The starting design is an 89-residue minibinder that lays the face of a β-sheet, together with nearby loop residues, against a bacterial cupin type-2 domain-containing protein. Nothing here is measured experimentally: the structures and the effects on binding are all computational predictions.

Target sequence: MKHIDLQEKITFHKDHFIPNILYASPKVKMPLICMEPGQVIPPHGGNSAGIFYVKEGKGIFTLDDEKITMEKGMVIVAPEGSSRGMKCLERMVVLAVSAGG

Starting binder sequence: MEELVYPNYLIFVFKVGEILRVFVQDKENNHYYFKINLKTGKIKFSSKIKGKPTDEKEMTLEEIKEFLKKYGVEDLVDIVKELIKLYSQ

The predicted pose of the binder on its target:
Amino acid sequence: MKHIDLQEKITFHKDHFIPNILYASPKVKMPLICMEPGQVIPPHGGNSAGIFYVKEGKGIFTLDDEKITMEKGMVIVAPEGSSRGMKCLERMVVLAVSAGG
Amino acid sequence: MEELVYPNYLIFVFKVGEILRVFVQDKENNHYYFKINLKTGKIKFSSKIKGKPTDEKEMTLEEIKEFLKKYGVEDLVDIVKELIKLYSQ
């Protein structure tokens, strides 16, 4: 059985975001995405569905052409094949799970 | 964005336009980042090793290899070269 304290896994870089991978298997990936204000993950395509839980901070999630305000406690679901990106407005920690593919 | 698994590394890689971004994580939770302009061949590199970050700066693959030798992970350069080949047209 595997369990993870997310607080212990938070780590940042001043020049770019860090996708701290907490779990990876052929079918499931789970990065803890850590971003400082102004950092950007450019919108890009993804075959897998993605689930993004905003643990801390604020940002803008781009899902295809739609922009969604990211706030602590929100969950965003990116369907298979969607384009997804995000911009950090306040120091942000996002737990992401991708499945399928 | 693709999460790739190698024997000693977990790798996120994705391309937007001409920029290939490669994020590498080793078994000790150290982080390495390559921002690669596929058109010009220029690379910006940074790392966070045992909690100590380096500034992101332009480096050649040979300069990066010399830096990584200090930590025994210079084989990352061979992986990055493979990824550049795969993501180039």

The binder's first three strands meet a largely nonpolar stretch of the target that includes Phe17, Pro19, Ile21 and Pro42, and binder Gln25 hydrogen-bonds to target Asn20 and the backbone of Ile21. The fourth and fifth strands and the loop after them follow the more polar target segment from Thr11 to Ile18. Each mutant is compared with the baseline, the best design so far, which at first is this starting design.

Summary for E56L: a predicted improvement. Binder Glu56 sits in a loop, resting against target Asp15 and hydrogen-bonding to it through the backbone. Leucine keeps both interactions and also reaches target His16. The gain plausibly comes from this added packing and from removing a negative charge beside an aspartate. Notice that a hydrogen bond made by the backbone can survive a complete change of side-chain chemistry. E56L joins the baseline.

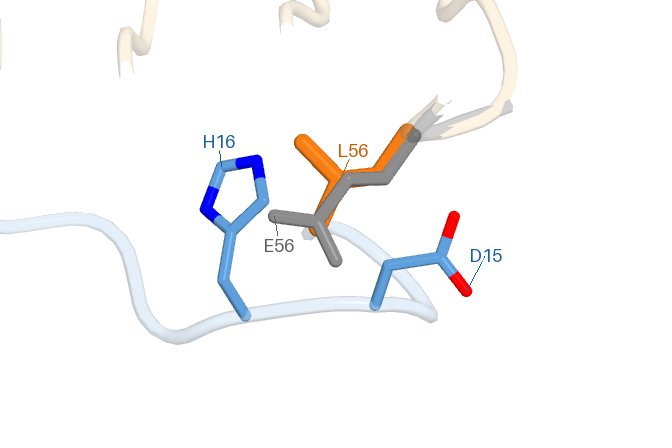
The E56L substitution beside target Asp15 and His16, with the old side chain in gray, the new one in orange and target residues in blue. Each close-up shows one of several predicted models, with close polar atoms joined by dashes; the discussion ignores those that don't recur across predictions.

The next change is N29Q, and the binder's predicted hold on the target is neither tighter nor looser. Binder Asn29, on the fourth strand, only grazes target Asn20, and the longer amide does the same. The hydrogen bond from binder Gln25 to Asn20 disappears without evident cost. The baseline keeps Asn29.

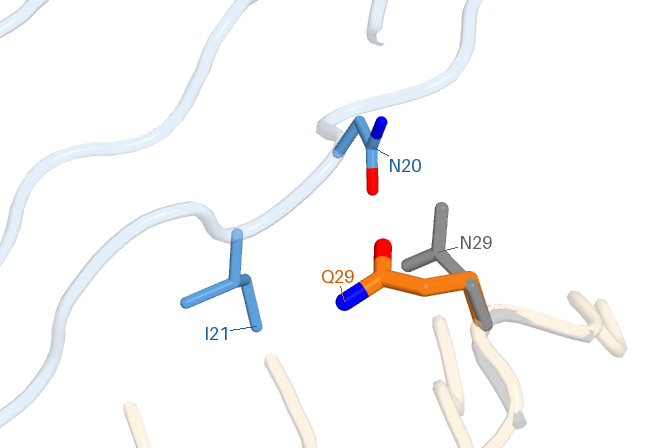
N29Q, shown with target Asn20 and Ile21.

In terms of binding the target, E3I is predicted to make the binder superior to the baseline. On the binder's first strand, Glu3 lies against target Lys29 alone, whereas isoleucine also contacts Ile21 and Pro31. Nearby, binder Phe12 gains contact with target Phe17, and binder Phe14 with target Ile41. A glutamate beside a lysine may look attractive, but the model shows no salt bridge between them, and a branched hydrocarbon appears to suit these nonpolar surroundings better. The baseline now carries E3I+E56L.

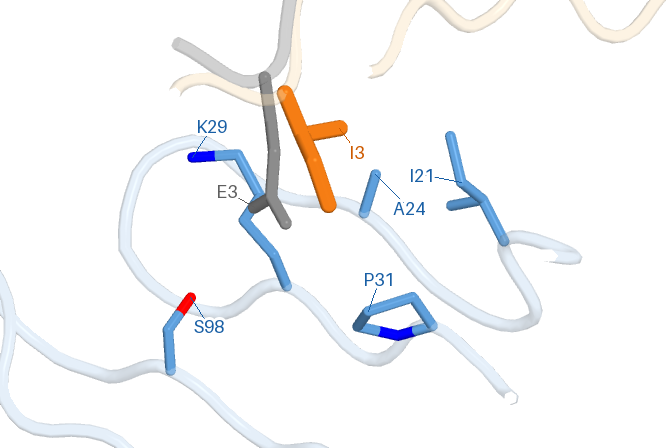
E3I among target Ile21, Ala24, Lys29, Pro31 and Ser98.

The V16E mutant's modelled engagement with the target fades. Glutamate still touches target Pro42 from the binder's second strand, as valine does, but it puts a charge against a nonpolar ring, where shedding water is probably costly. Elsewhere, binder Arg21 loses contact with Pro42, binder Phe12 with target Pro31, and binder Met1 gives up its backbone hydrogen bond with target Gly45. Val16 stays.

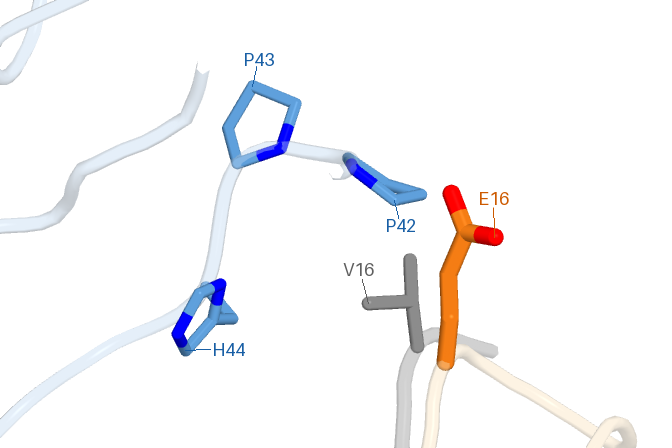
V16E next to target Pro42, Pro43 and His44.

It would seem that Y33L leaves predicted affinity where it was. Binder Tyr33, on the fourth strand, leans on target His16, and leucine takes over that contact. This suggests that neither the aromatic ring nor its hydroxyl is essential here. With nothing gained, the baseline retains tyrosine.

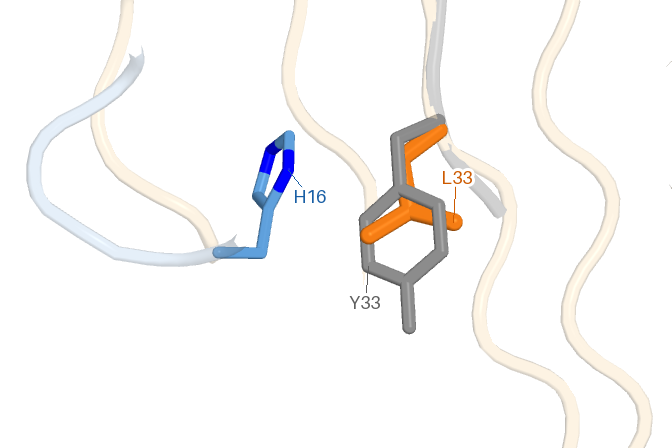
Y33L beside target His16.

For H31M, the summary is a neutral change in computed binding. In the baseline, binder His31 on the fourth strand sits against target Ile18 and Asn20. Methionine preserves these contacts and extends to target Thr11, so a flexible, uncharged side chain seems able to stand in for the ring. An added contact does not always bring an advantage, and His31 remains.

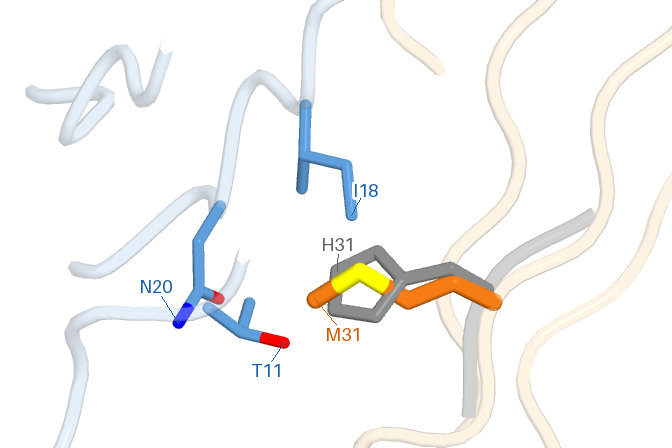
H31M with target Thr11, Ile18 and Asn20.

With the change N29I, the binder's expected grip neither tightens nor loosens. Isoleucine, like asparagine, makes only glancing contact with target Asn20, and binder Gln25 again loses its hydrogen bond to that residue. Since a polar and a nonpolar replacement behave alike, binder position 29 probably lies at the fringe of the interface. The substitution is not kept.

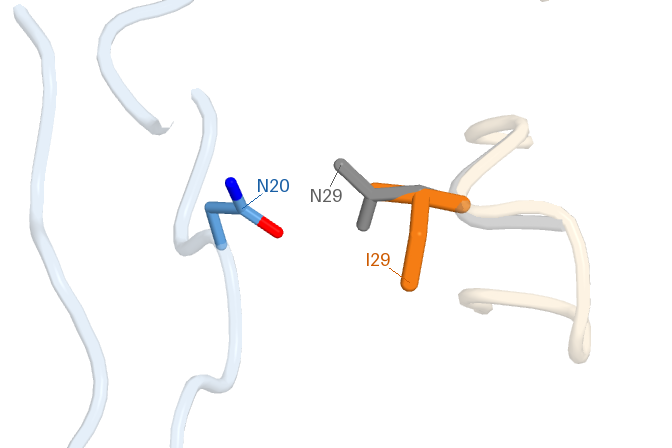
N29I near target Asn20.

As a partner for the target, the Y33Q mutant is predicted to be inferior to the baseline. Glutamine still meets target His16, but binder Phe12 comes away from target Pro31, and binder Arg21 from target Pro42. Compare this with leucine, which is tolerated at the same position. The likely requirement is nonpolar surface against His16, which tyrosine and leucine offer and an amide supplies poorly. Tyr33 is retained.

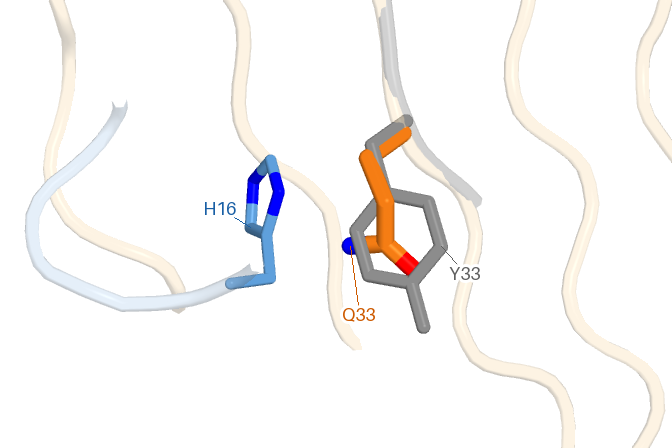
Y33Q beside target His16.

The L10M mutant's engagement with the target is expected to remain steady. Binder Leu10, on the second strand, rests on target Ile21, and so does methionine. Both are nonpolar and similar in size, so they presumably cover the isoleucine about equally well. The baseline keeps Leu10.

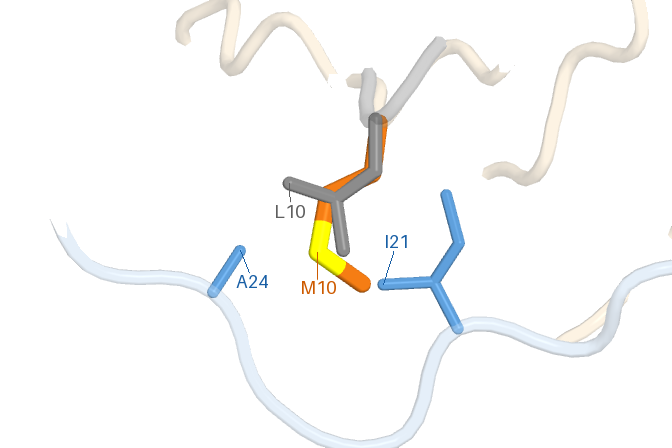
L10M with target Ile21 and Ala24.

It would seem that L56E leaves computed affinity lower. This substitution restores the binder's original glutamate, which keeps the backbone hydrogen bond and packing with target Asp15 but loses target His16. The reversal supports the earlier reading of this loop position and shows that leucine still matters with binder Ile3 present. Leu56 stays.

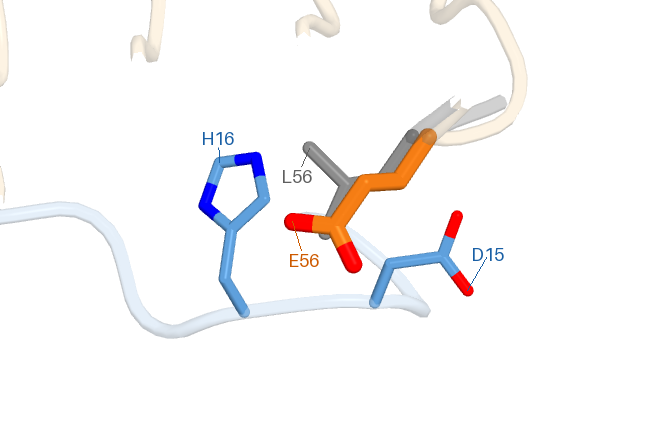
L56E alongside target Asp15 and His16.

Summary for F14M: a neutral change, by prediction. From the second strand, binder Phe14 spans target Phe17, Ile41, Pro42 and His44, and methionine reaches all but Phe17. Binder Phe12 also loses target Phe17 and Pro31, and the backbone hydrogen bond between binder Met1 and target Gly45 goes. The contacts do not explain why these losses cost so little. The baseline keeps Phe14.

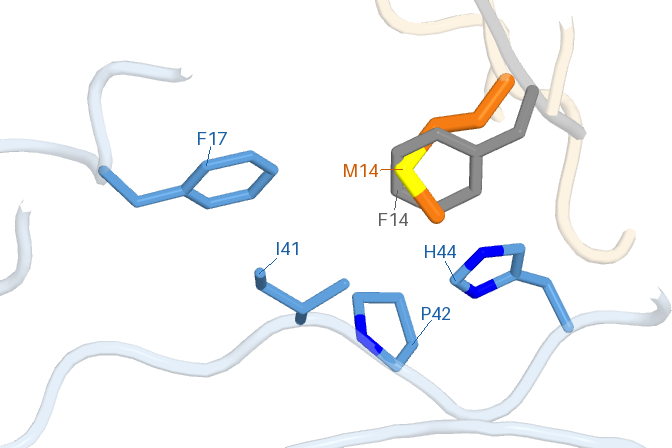
F14M among target Phe17, Ile41, Pro42 and His44.

The change is H31D, and the predicted hold on the target is far looser. Aspartate gives up the histidine's packing against target Ile18 and Asn20 and merely brushes Thr11. Binder Lys48 also loses its hydrogen bond to the backbone of target Phe12. Given that methionine is tolerated, the trouble is probably a side chain too short to fill the space, with a charge ill suited to the neighboring isoleucine. His31 is kept.

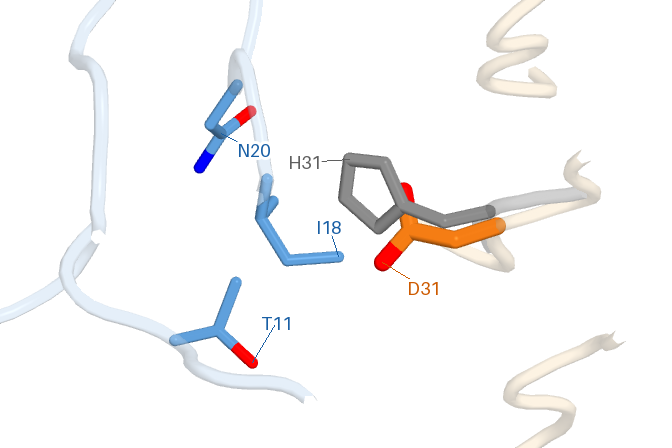
H31D with target Thr11, Ile18 and Asn20.

In terms of modelled binding, T54I puts the binder on par with the baseline. Binder Thr54, in a loop, hydrogen-bonds to target His13 through its backbone, and isoleucine does likewise. The side chain takes no part in that bond, which likely explains the indifference. Thr54 remains.

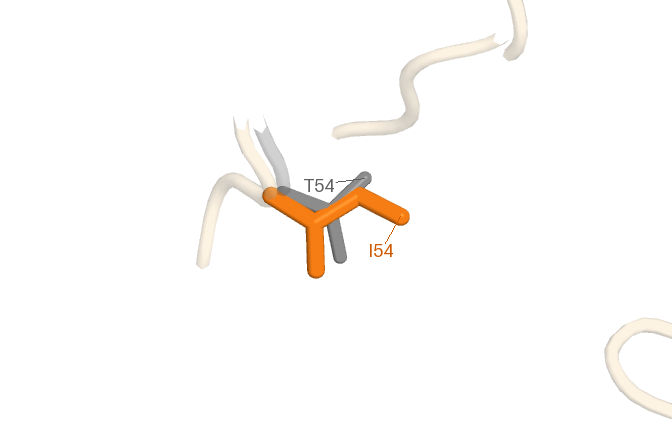
T54I, with no target residue near enough to be drawn.

The S46Y mutant's predicted engagement with the target fades sharply. Binder Ser46, on the fifth strand, hydrogen-bonds to target His16. Tyrosine replaces that bond with packing against His13 and His16, and losses appear across the interface: binder Phe14 leaves target Pro42, binder His31 leaves target Ile18, and binder Gln25 no longer bonds to target Asn20. Both side chains carry a hydroxyl, but tyrosine holds it much farther out, and its bulk may push the proteins out of register. Ser46 stays.

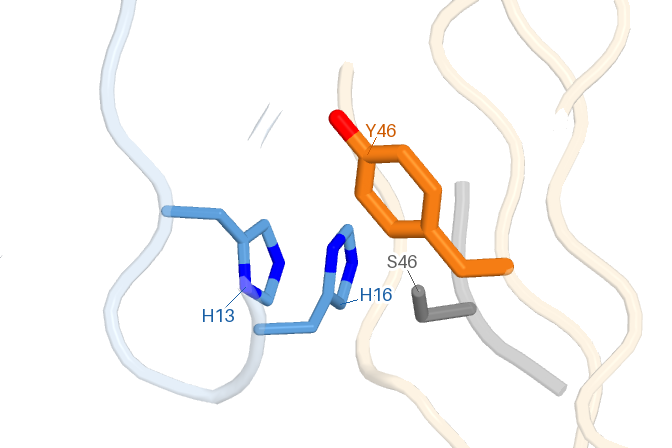
S46Y beside target His13 and His16.

R21I appears to leave the expected affinity lower. Binder Arg21, on the third strand, lies along target Pro42, while the shorter isoleucine misses the proline and only skims target Phe17. Binder Phe23 trades target Phe17 for Ile18, binder Phe12 loses target Pro31, and the bond from binder Gln25 to target Asn20 is gone. Arginine probably contributes through its reach, so a more hydrophobic residue need not pack better. The baseline retains Arg21.

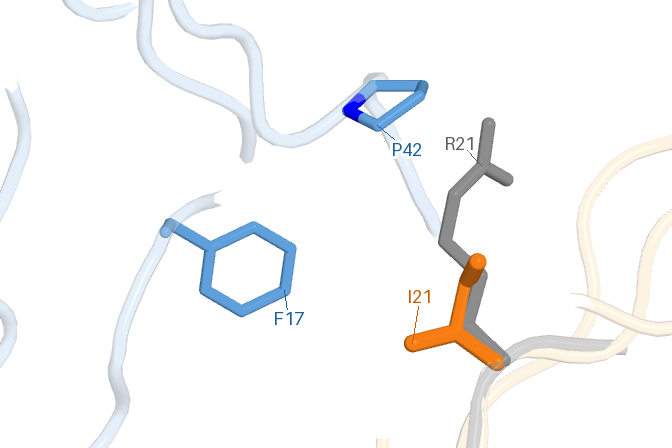
R21I with target Phe17 and Pro42.

In summary, F14I is predicted to be neutral. Isoleucine keeps the binder's contact with target His44 but no longer reaches Phe17, Ile41 or Pro42. As with methionine, the lost contacts would suggest a penalty and do not account for the result. Binder position 14 seems to accept several nonpolar shapes, and Phe14 stays.

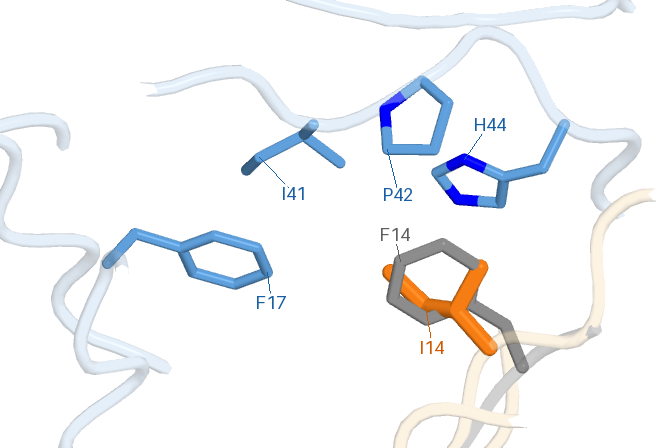
F14I among target Phe17, Ile41, Pro42 and His44.

The best design overall is E3I+E56L. It is predicted to bind far better than the starting design, and its interface is modelled with confidence.

Final binder sequence: MEILVYPNYLIFVFKVGEILRVFVQDKENNHYYFKINLKTGKIKFSSKIKGKPTDLKEMTLEEIKEFLKKYGVEDLVDIVKELIKLYSQ

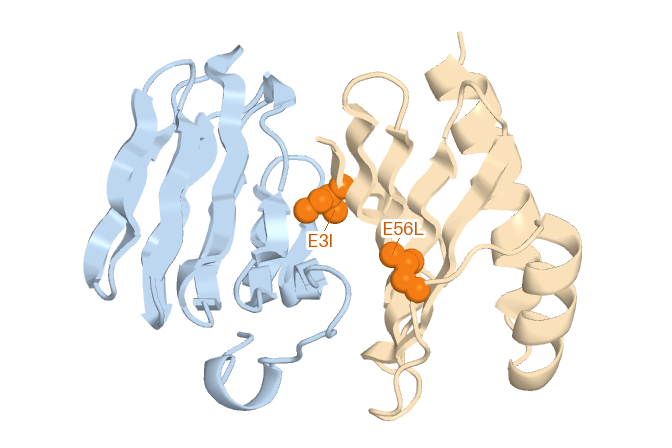
The whole final complex, with the target in pale blue, the binder in pale orange and the side chains that differ from the start, Ile3 and Leu56, as orange spheres.

Against this target, the predictions favor nonpolar side chains over glutamate at binder positions 3 and 56: isoleucine against target Ile21, Lys29 and Pro31, and leucine against target Asp15 and His16. They also favor a small hydrogen-bonding residue, serine, at binder position 46 and nonpolar surface, tyrosine or leucine, at position 33, both facing target His16. Binder position 31 does best with histidine or methionine, large enough to reach target Ile18 and Asn20, while binder Val16 and the long Arg21 cover target Pro42.

There is more freedom at binder positions 10 and 14, which accept the nonpolar replacements tried, and at 29 and 54, whose side chains hardly engage the target. Binder Phe12, Phe23, Gln25 and Lys48 also line the interface, but they are never varied, so their preferences remain open. What the predictions disfavor in the binder is an acidic side chain at position 3, 16, 31 or 56, a polar amide at 33, a short branched residue at 21 and a bulky ring at 46.